Mutations in a nanobody against a GNAT family acetyltransferase

The starting design was a 126-residue nanobody (VHH), modelled with all three CDRs against a helix and an adjoining strand of a GNAT family acetyltransferase from Alteromonadales. Every structure and every effect on binding here came from computation, not experiment. Residues are numbered sequentially along each chain, not by an antibody scheme.

Target: MKYQFGSGTVSDVLDVLALTPEFENVICADSIGNRLAGRNYLILVARYEAKPVGFKVGYELPDGQFYSWLGGVIPEHRQMKVASQLRLLQESWAIENGFNSIKVKSMNQFPAMLQMLIASGYQICGYENNGSIAESKIEFIKFLQPQ

Starting nanobody: EVQLVESGGGLVQPGGSLRLSCAASGFDSDDFYTIHWVRRAPGKGEELVARIYGGVDLTYYADSVKGRFTISADISKNTAYLQMNSLRVEDTAVYYCARRDYREYGRGRYPSDYHWGQGTLVTVSS

Modelled complex:
């Protein structure tokens, strides 16, 4: 399958979210725009036949950190390589833009994502209690090393 | 053996155009990589001018060249280009092509050191 990767827009992200059942309709254009406003950010989109099918969004934090905030791939295109390529592209972009680390959070209820993060060199650095074990988030960090 | 060879530099009047080429050989085509154009003007340090990710619609431009320069890549020719339009005297510099590969191991990739070309001189003078 031929996927095209590149930067994208909030509209692209919303198109993917609309086809992604595990994301509720609580995320809107204004919410994303407000979160990114005034920050150095990156919106990455994967396309299949010109249609957005996956995305990854992150933005700068203080002290040289980059926060990987949101990502998803529509079910029909979940073959592991789309999400993996988006992650690798985000990491390389962060390195080239001088970031020293990437932070990400993932809910306990998504064990495949937790396993993928650990396998990809992310280390646990915290826990965000959200009222239930399942909806609480594991906090990860990956230190970047340009060599 | 890995090689990067720049070409296309020369003398041009202000407002003119030049197209620089960076021909790559010996690189693994399966590697994820970036191509950079970096310039060094007389009496100044290095400035990242533009960057492109191989096979990806993701670019970066320095503020000093936005709207005037365009980076591109032709994957079939293993060549990256820097189209320089509306040239100014301050664009005078030696322009270097640099490539960084991200090697895959396990489920992750990590960057290599930069591979550099020899540079090509661009002189903008009336």
């Amino acid at each position: 399958m031929k996927y095209q990767f590149g930067s994208g827009t909030v509209s692209d992200v919303l198109d993917v979210l609309a086809l992604t059942p595990e994301f509720e309709n609580v995320i809107c254009a204004d919410s994303i725009g407000n979160r990114l406003a005034g920050r150095n950010y990156l919106i990455l989109v994967a396309r299949y036949e010109a249609k957005p099918v996956g995305f990854k969004v992150g933005y700068e934090l203080p002290d040289g950190q980059f926060y990987s905030w949101l990502g998803g791939v529509i079910p029909e295109h979940r073959q592991m390589k789309v999400a993996s390529q988006l992650r690798l592209l985000q990491e390389s972009w962060a390195i080239e833009n001088g970031f020293n680390s990437i932070k990400v959070k993932s809910m306990n209820q998504f064990p495949a994502m937790l396993q993928m993060l650990i396998a990809s060199g992310y280390q646990i650095c915290g826990y965000e209690n959200n009222g239930s074990i399942a909806e609480s988030k594991i906090e990860f960090i990956k230190f970047l090393q340009p060599q | 053996e890995v090689q990067l060879v720049e070409s296309g530099g020369g003398l041009v009047q202000p407002g003119g155009s030049l197209r620089l080429s960076c021909a790559a050989s010996g690189f693994d085509s399966d590697d994820f990589y970036t191509i950079h154009w970096v310039r060094r003007a007389p009496g100044k340090g290095e400035e990242l001018v533009a960057r492109i990710y191989g096979g990806v619609d993701l670019t970066y431009y320095a503020d000093s060249v936005k709207g005037r320069f365009t980076i591109s890549a032709d994957i079939s020719k293993n060549t990256a280009y820097l189209q320089m339009n509306s040239l100014r005297v301050e664009d005078t510099a030696v322009y270097y092509c640099a490539r960084r590969d991200y090697r895959e191991y396990g489920r992750g990739r990590y960057p290599s050191d930069y591979h550099w070309g020899q540079g090509t001189l661009v002189t903008v003078s009336s």

The target helix presented a largely hydrophobic face, running from Leu88 and Leu89 past Ser92 to Trp93 and Ile95, with the acidic Glu96 at one end. The nanobody covered this face with Phe32 from CDR1, Tyr53, Val56 and Leu58 from CDR2, and Tyr102, Arg109 and Pro111 from CDR3. Its Thr34, Arg51, Arg100 and Tyr102 gathered around the glutamate, while its Asp57 paired, backbone to backbone, with Phe5 and Ser7 of the target strand.

1. The first mutant was Tyr102Asp, in CDR3, where the tyrosine had rested on target Ser92 and hydrogen-bonded to Glu96. In the modelled complex this was a strongly affinity-reducing change. No reliable binding pose emerged. Aspartate removed the ring and would have brought a negative charge close to the target's glutamate, and either could have been costly.

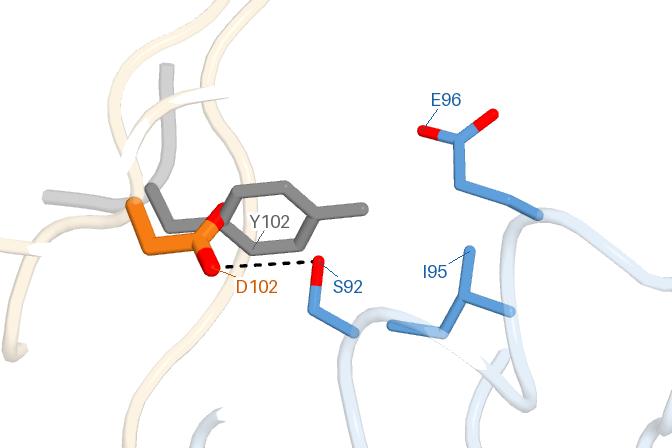
Tyr102Asp is shown with target Ser92, Ile95 and Glu96, with the old side chain gray, the new one orange and the target's residues blue. The close-ups each come from a single predicted structure, whose polar contacts are dashed; the text goes by what most predictions agree on, which may be fewer bonds.

2. Thr34His + Arg100Tyr changed two partners of target Glu96: the CDR1 threonine had hydrogen-bonded to it, and the CDR3 arginine had formed a salt bridge. Predicted affinity was greatly diminished relative to the working design, still the starting sequence. The mutant could not be placed with confidence. Lost charge pairing and crowding by the new rings were both plausible causes, and the two mutations could not be judged separately.

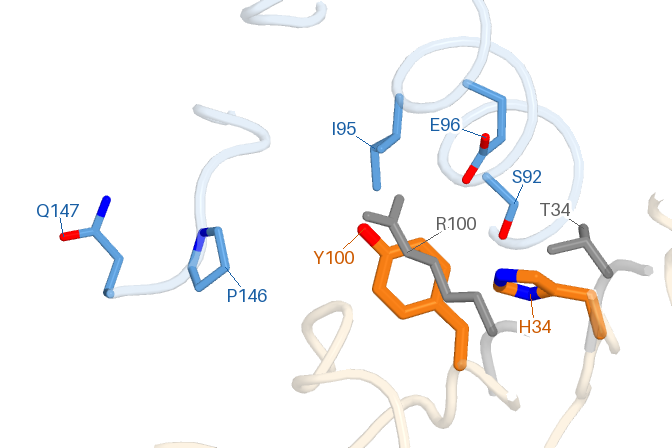
Thr34His + Arg100Tyr is shown near target Ser92, Ile95, Glu96, Pro146 and Gln147.

3. Asp57Trp + Arg100His altered the CDR2 residue whose backbone paired with target Phe5 and Ser7, along with the arginine that bridged to target Glu96. The prediction was a regression from the working design. The binding geometry was left uncertain. Histidine is short and mostly uncharged, so it probably stood in poorly for arginine, but the tryptophan's share in the result was unknown.

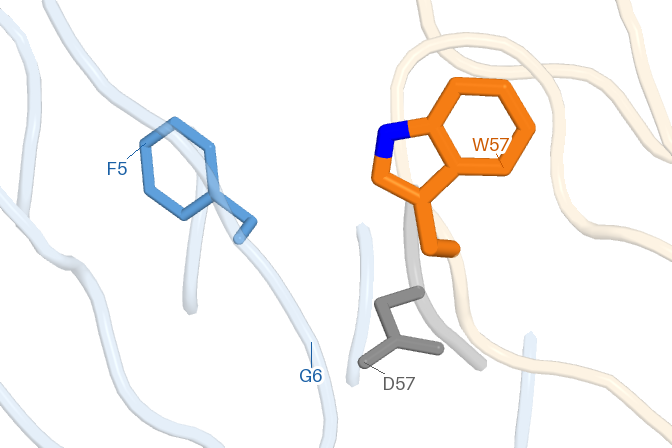
Asp57Trp is shown beside target Phe5 and Gly6.

4. Arg100Asn changed only the salt-bridge partner of target Glu96. By the calculation, it likely disfavored complex formation, and by a wide margin. There was no dependable pose to inspect, but the loss could now be assigned to this position. A short, neutral amide presumably supplied neither the reach nor the charge that the carboxylate needed.

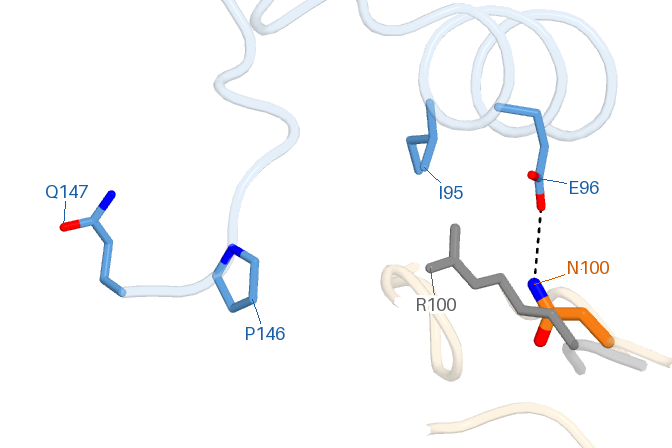
Arg100Asn is shown with target Ile95, Glu96, Pro146 and Gln147.

5. Leu58Tyr + Arg100Glu replaced a CDR2 leucine that lay against target Leu89 and Trp93, and reversed the charge facing target Glu96. Under these mutations, predicted affinity went down steeply. The model gave no convincing arrangement of the two chains. Repulsion between the glutamates was a reasonable explanation, although the larger side chain at nanobody position 58 might also have contributed.

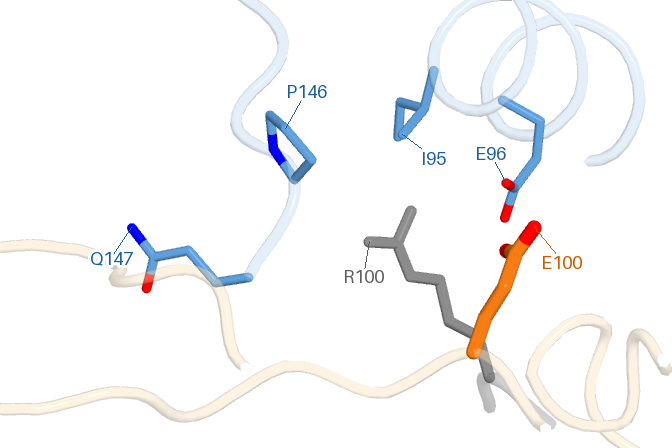
Arg100Glu, laid onto the working design's pose, is shown with target Ile95, Glu96, Pro146 and Gln147.

6. Arg100Gln put a fairly long, neutral side chain in place of the arginine paired with target Glu96. Here, computed binding got worse. The pose was again unresolved. The penalty was milder than with asparagine, perhaps because glutamine reaches farther, but a hydrogen-bond donor without the charge was apparently not enough.

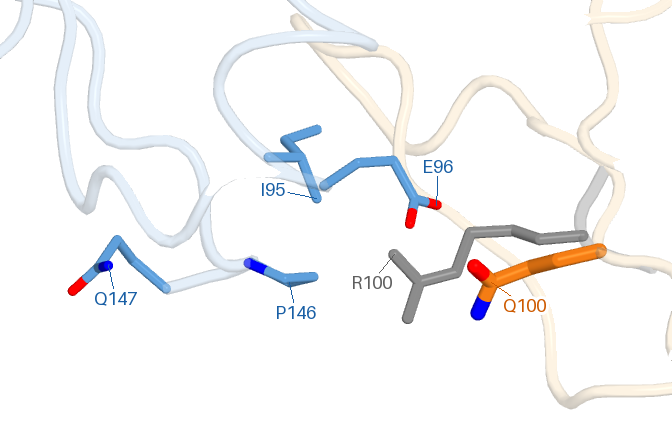
Arg100Gln is shown alongside target Ile95, Glu96, Pro146 and Gln147.

7. Tyr53Lys exchanged the CDR2 ring that lay across target Leu89, Ser92 and Trp93 for a flexible, charged chain. This was predicted to be a severely affinity-reducing mutation. No trustworthy complex was obtained. Lysine probably covered that stretch of helix poorly, and burying its charge beside leucine and tryptophan would have been expensive.

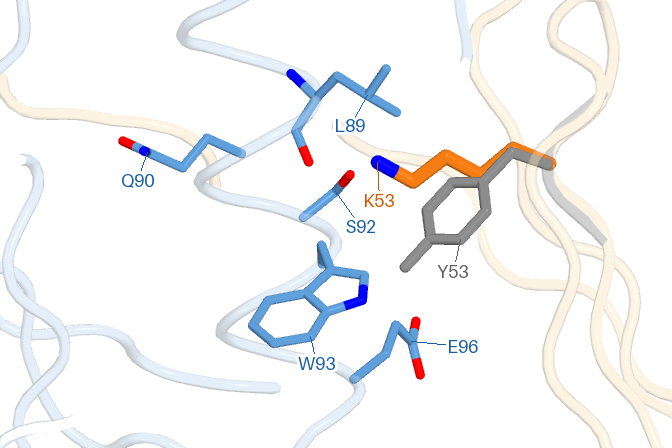
Tyr53Lys, superimposed on the working design's pose, is shown with target Leu89, Ser92, Trp93 and Glu96.

8. Arg100Ser left a small hydroxyl side chain where arginine had reached target Glu96. Modelled affinity was sharply diminished against the working design. The nanobody had no well-defined placement. Like the other replacements at this position, serine suggested a need for length and positive charge together.

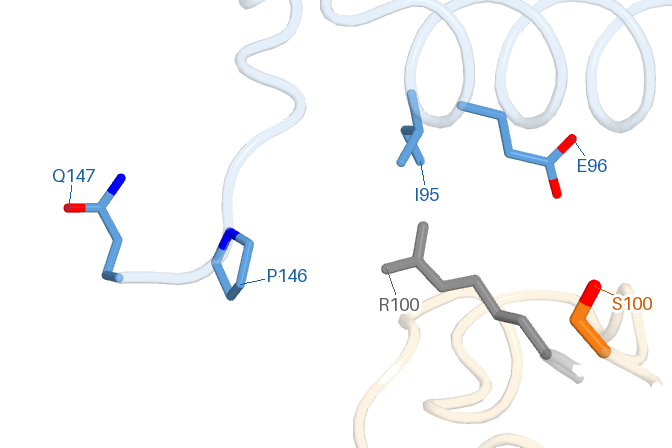
Arg100Ser is shown near target Ile95, Glu96, Pro146 and Gln147.

9. Tyr102Lys + Gly108Glu made two changes in CDR3. The tyrosine had touched target Ser92 and Glu96, whereas the glycine had made no consistent contact. The pair was computed to be a major regression from the working design. Its contacts could not be read with confidence. Lysine might have paired with the target's glutamate, but any such benefit seemed outweighed by the missing ring, the added acid or both.

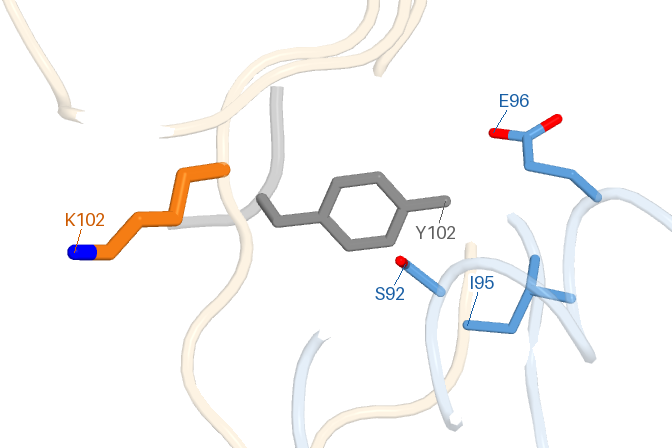
Tyr102Lys, laid onto the working design's pose, is shown with target Ser92, Ile95 and Glu96.

10. Tyr102Phe removed the hydroxyl that bonded to target Glu96 and kept the ring that sat on Ser92. In the prediction it left complex formation essentially unaffected, and the working design kept its tyrosine. Phenylalanine lay against target Ser92, Ile95 and Glu96 without the hydrogen bond. Set beside the aspartate result, this suggested that the ring did most of the work.

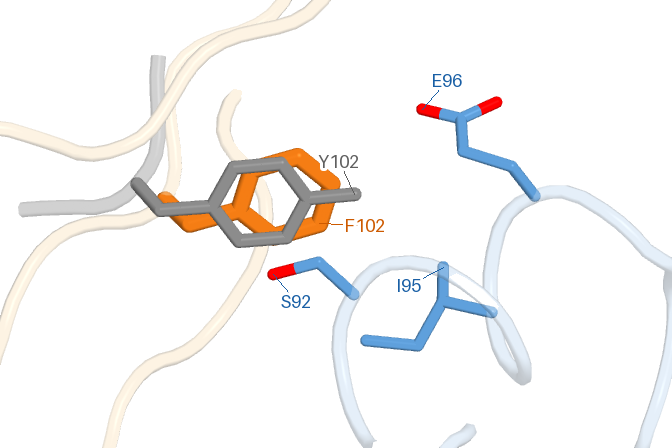
Tyr102Phe is shown against target Ser92, Ile95 and Glu96.

11. Phe32Ile put a branched aliphatic side chain into CDR1, where the ring had contacted target Leu89 and Ser92. Under this mutation, predicted affinity went up substantially, and the mutant became the working design. Isoleucine settled against target Leu88 and Leu89. Nearby, nanobody Tyr53 gained hydrogen bonds to target Ser92, including its backbone, and to the backbone of Trp93. The smaller residue probably fitted the leucine pair better and let the tyrosine sit more favorably on the helix.

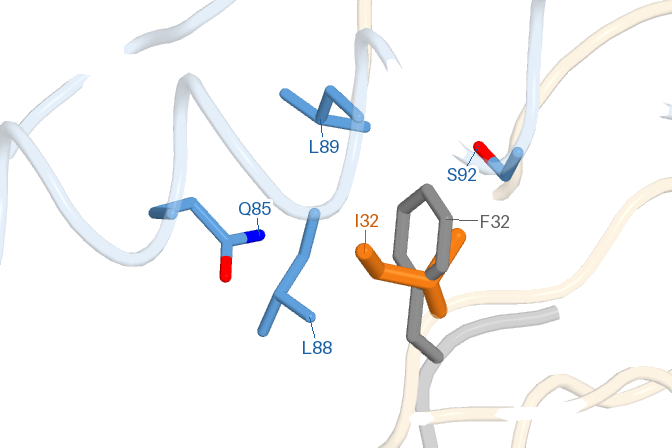
Phe32Ile is shown with target Gln85, Leu88, Leu89 and Ser92.

12. Gly108Glu + Arg109Leu was made in CDR3 of the Ile32 design, where the glycine only grazed target Lys142 and the arginine leaned on target Leu88. With this pair, modelled binding got better, and both mutations were carried forward. Glu108 hydrogen-bonded to target Gln145, and Leu109 spread over target Leu88, Glu91 and Ser92. Elsewhere in the nanobody, Arg100 gained packing and a hydrogen bond with target Gln147, the Asp57 backbone gained a bond to target Ser7, and Tyr102 lost one to the backbone of target Ser92. Leucine plausibly suited this partly hydrophobic patch better than arginine, but neither mutation could be credited alone. That Glu108 was tolerated here also cast suspicion on the lysine in mutant 9.

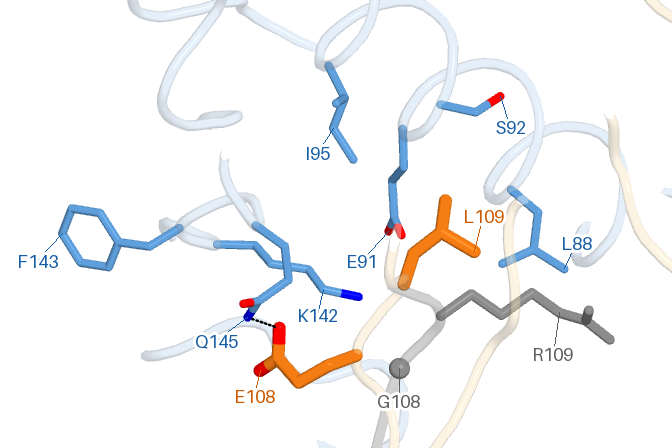
Gly108Glu + Arg109Leu is shown with target residues including Leu88, Glu91, Ser92, Lys142 and Gln145.

13. Arg107Asn + Leu109Ile changed the same part of CDR3. The arginine had lain on target Ala119 and Gly121, with its backbone bonded to target Lys142, and the leucine had covered target Leu88, Glu91 and Ser92. The computed result was a step back from the working design. Ile109 kept the leucine's partners, while Asn107 touched target Ser120 and made a backbone hydrogen bond to target Arg87. The salt bridge from nanobody Glu104 to that arginine disappeared, as did the hydrogen bonds from Arg100 and Glu108 to target Gln147 and Gln145, respectively. The loop had probably shifted, though either mutation could have moved it.

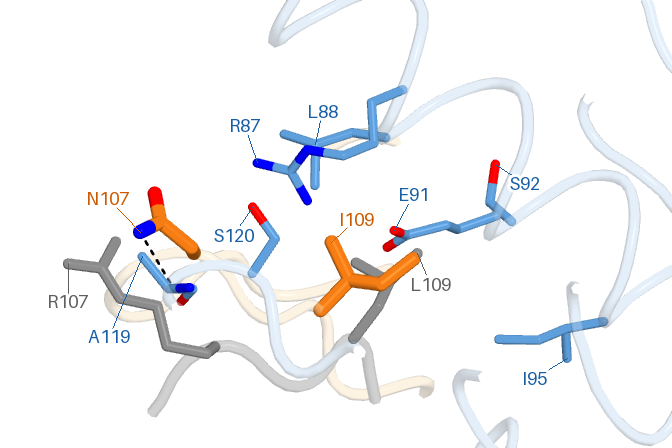
Arg107Asn + Leu109Ile is shown with target residues including Arg87, Leu88, Glu91, Ala119 and Ser120.

14. Tyr102Asn replaced a ring that by now contacted target Ser92, Ile95 and Glu96 and still hydrogen-bonded to the glutamate. It was predicted to disfavor complex formation heavily. No credible pose was found. Since neutral asparagine also carried a large penalty, lost packing looked a better common explanation than the charge of the earlier aspartate.

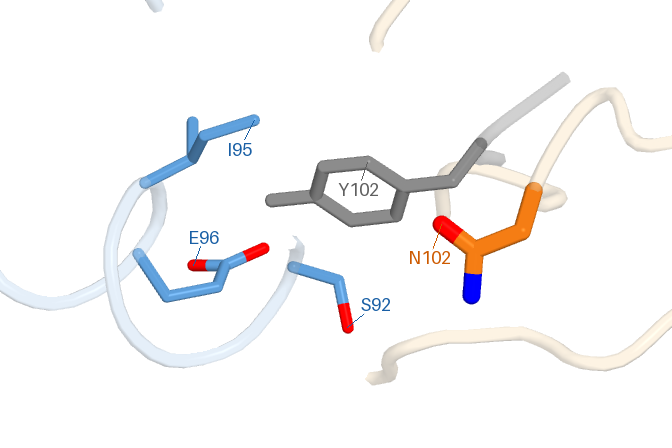
Tyr102Asn, superimposed on the working design's pose, is shown with target Ser92, Ile95 and Glu96.

15. Tyr53Trp enlarged the CDR2 ring that rested on target Leu89, Ser92 and Trp93 and hydrogen-bonded to the latter two. Under this change, computed affinity rose, and tryptophan joined the working design. Trp53 kept a hydrogen bond to target Ser92 and packed against Trp93 and Glu96, giving up the Leu89 contact and the bonds to the target backbone. The broader indole probably made up for those losses by fitting the helix surface better while still offering a donor.

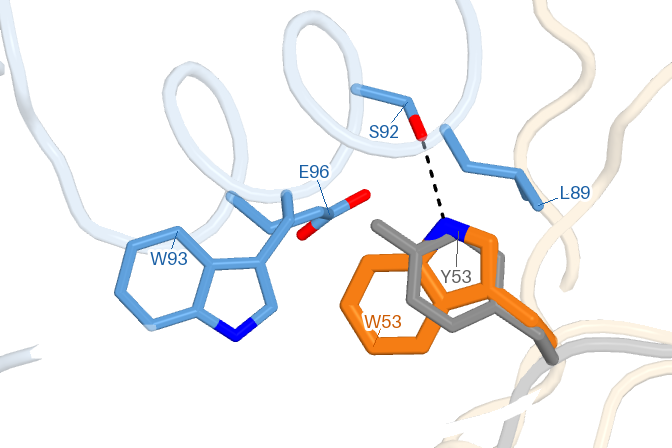
Tyr53Trp is shown over target Leu89, Ser92, Trp93 and Glu96.

16. Tyr102Arg + Tyr114Trp replaced two CDR3 tyrosines. The first had covered target Ser92, Ile95 and Glu96, bonding to the glutamate, and the second had only brushed that glutamate. For the modelled complex this was a strongly affinity-reducing change. Arg102 touched target Ile95 and formed a salt bridge with Glu96, while Trp114 made no lasting contact. Nanobody Arg51 gained a hydrogen bond to the backbone of target Glu96, but Arg107 lost its bond to the backbone of target Ile118, Tyr110 left target Gln145, and Pro111 left target Ile95. The extra salt bridge apparently could not offset a less well seated CDR3. This fitted the other losses of the ring at position 102, although a contribution from Trp114 could not be excluded.

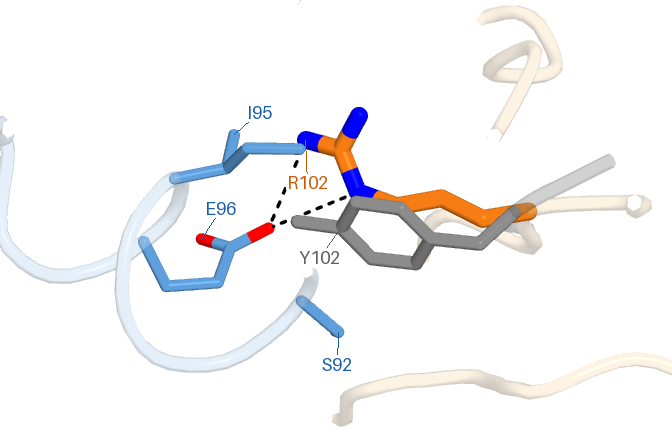
Tyr102Arg is shown beside target Ser92, Ile95 and Glu96.

The best design overall was mutant 15, which carried Phe32Ile + Tyr53Trp + Gly108Glu + Arg109Leu and was predicted to bind far better than the start.

Final nanobody: EVQLVESGGGLVQPGGSLRLSCAASGFDSDDIYTIHWVRRAPGKGEELVARIWGGVDLTYYADSVKGRFTISADISKNTAYLQMNSLRVEDTAVYYCARRDYREYGRELYPSDYHWGQGTLVTVSS

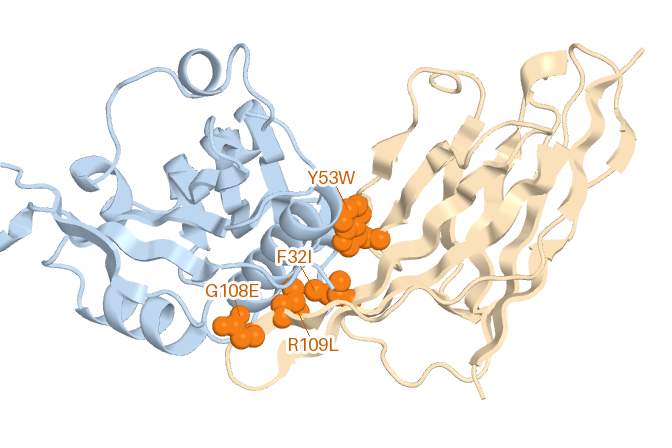
The whole final complex is shown with the target pale blue, the nanobody pale orange and the side chains that differ from the start as orange spheres.

Taken together, the predictions favored a binder that surrounded target Glu96 with polar partners and covered the neighboring helix with well-fitted hydrophobic groups. In the nanobody this meant arginine at position 100, supported by Thr34 and Arg51, and an aromatic ring at 102, where tyrosine and phenylalanine served about equally. Position 53 did best with tryptophan against target Ser92 and Trp93, and position 32 with isoleucine against target Leu88 and Leu89. Leu109 and Glu108 were favored as a pair, though only the leucine kept a clear target contact in the final model. At the edges, that model retained the backbone pairing of Asp57 with the target strand, hydrophobic contacts from Val56 and Leu58, the salt bridge from Glu104 to target Arg87, and Arg107 lying near target Ala119.

The changes to avoid, by these predictions, were a shorter, neutral or acidic residue at nanobody position 100, a polar or charged chain in place of the ring at 102, lysine at 53, and Arg107Asn combined with Leu109Ile. Even beside the target's glutamate, no mutant that traded an aromatic ring for a positive charge was predicted to bind better.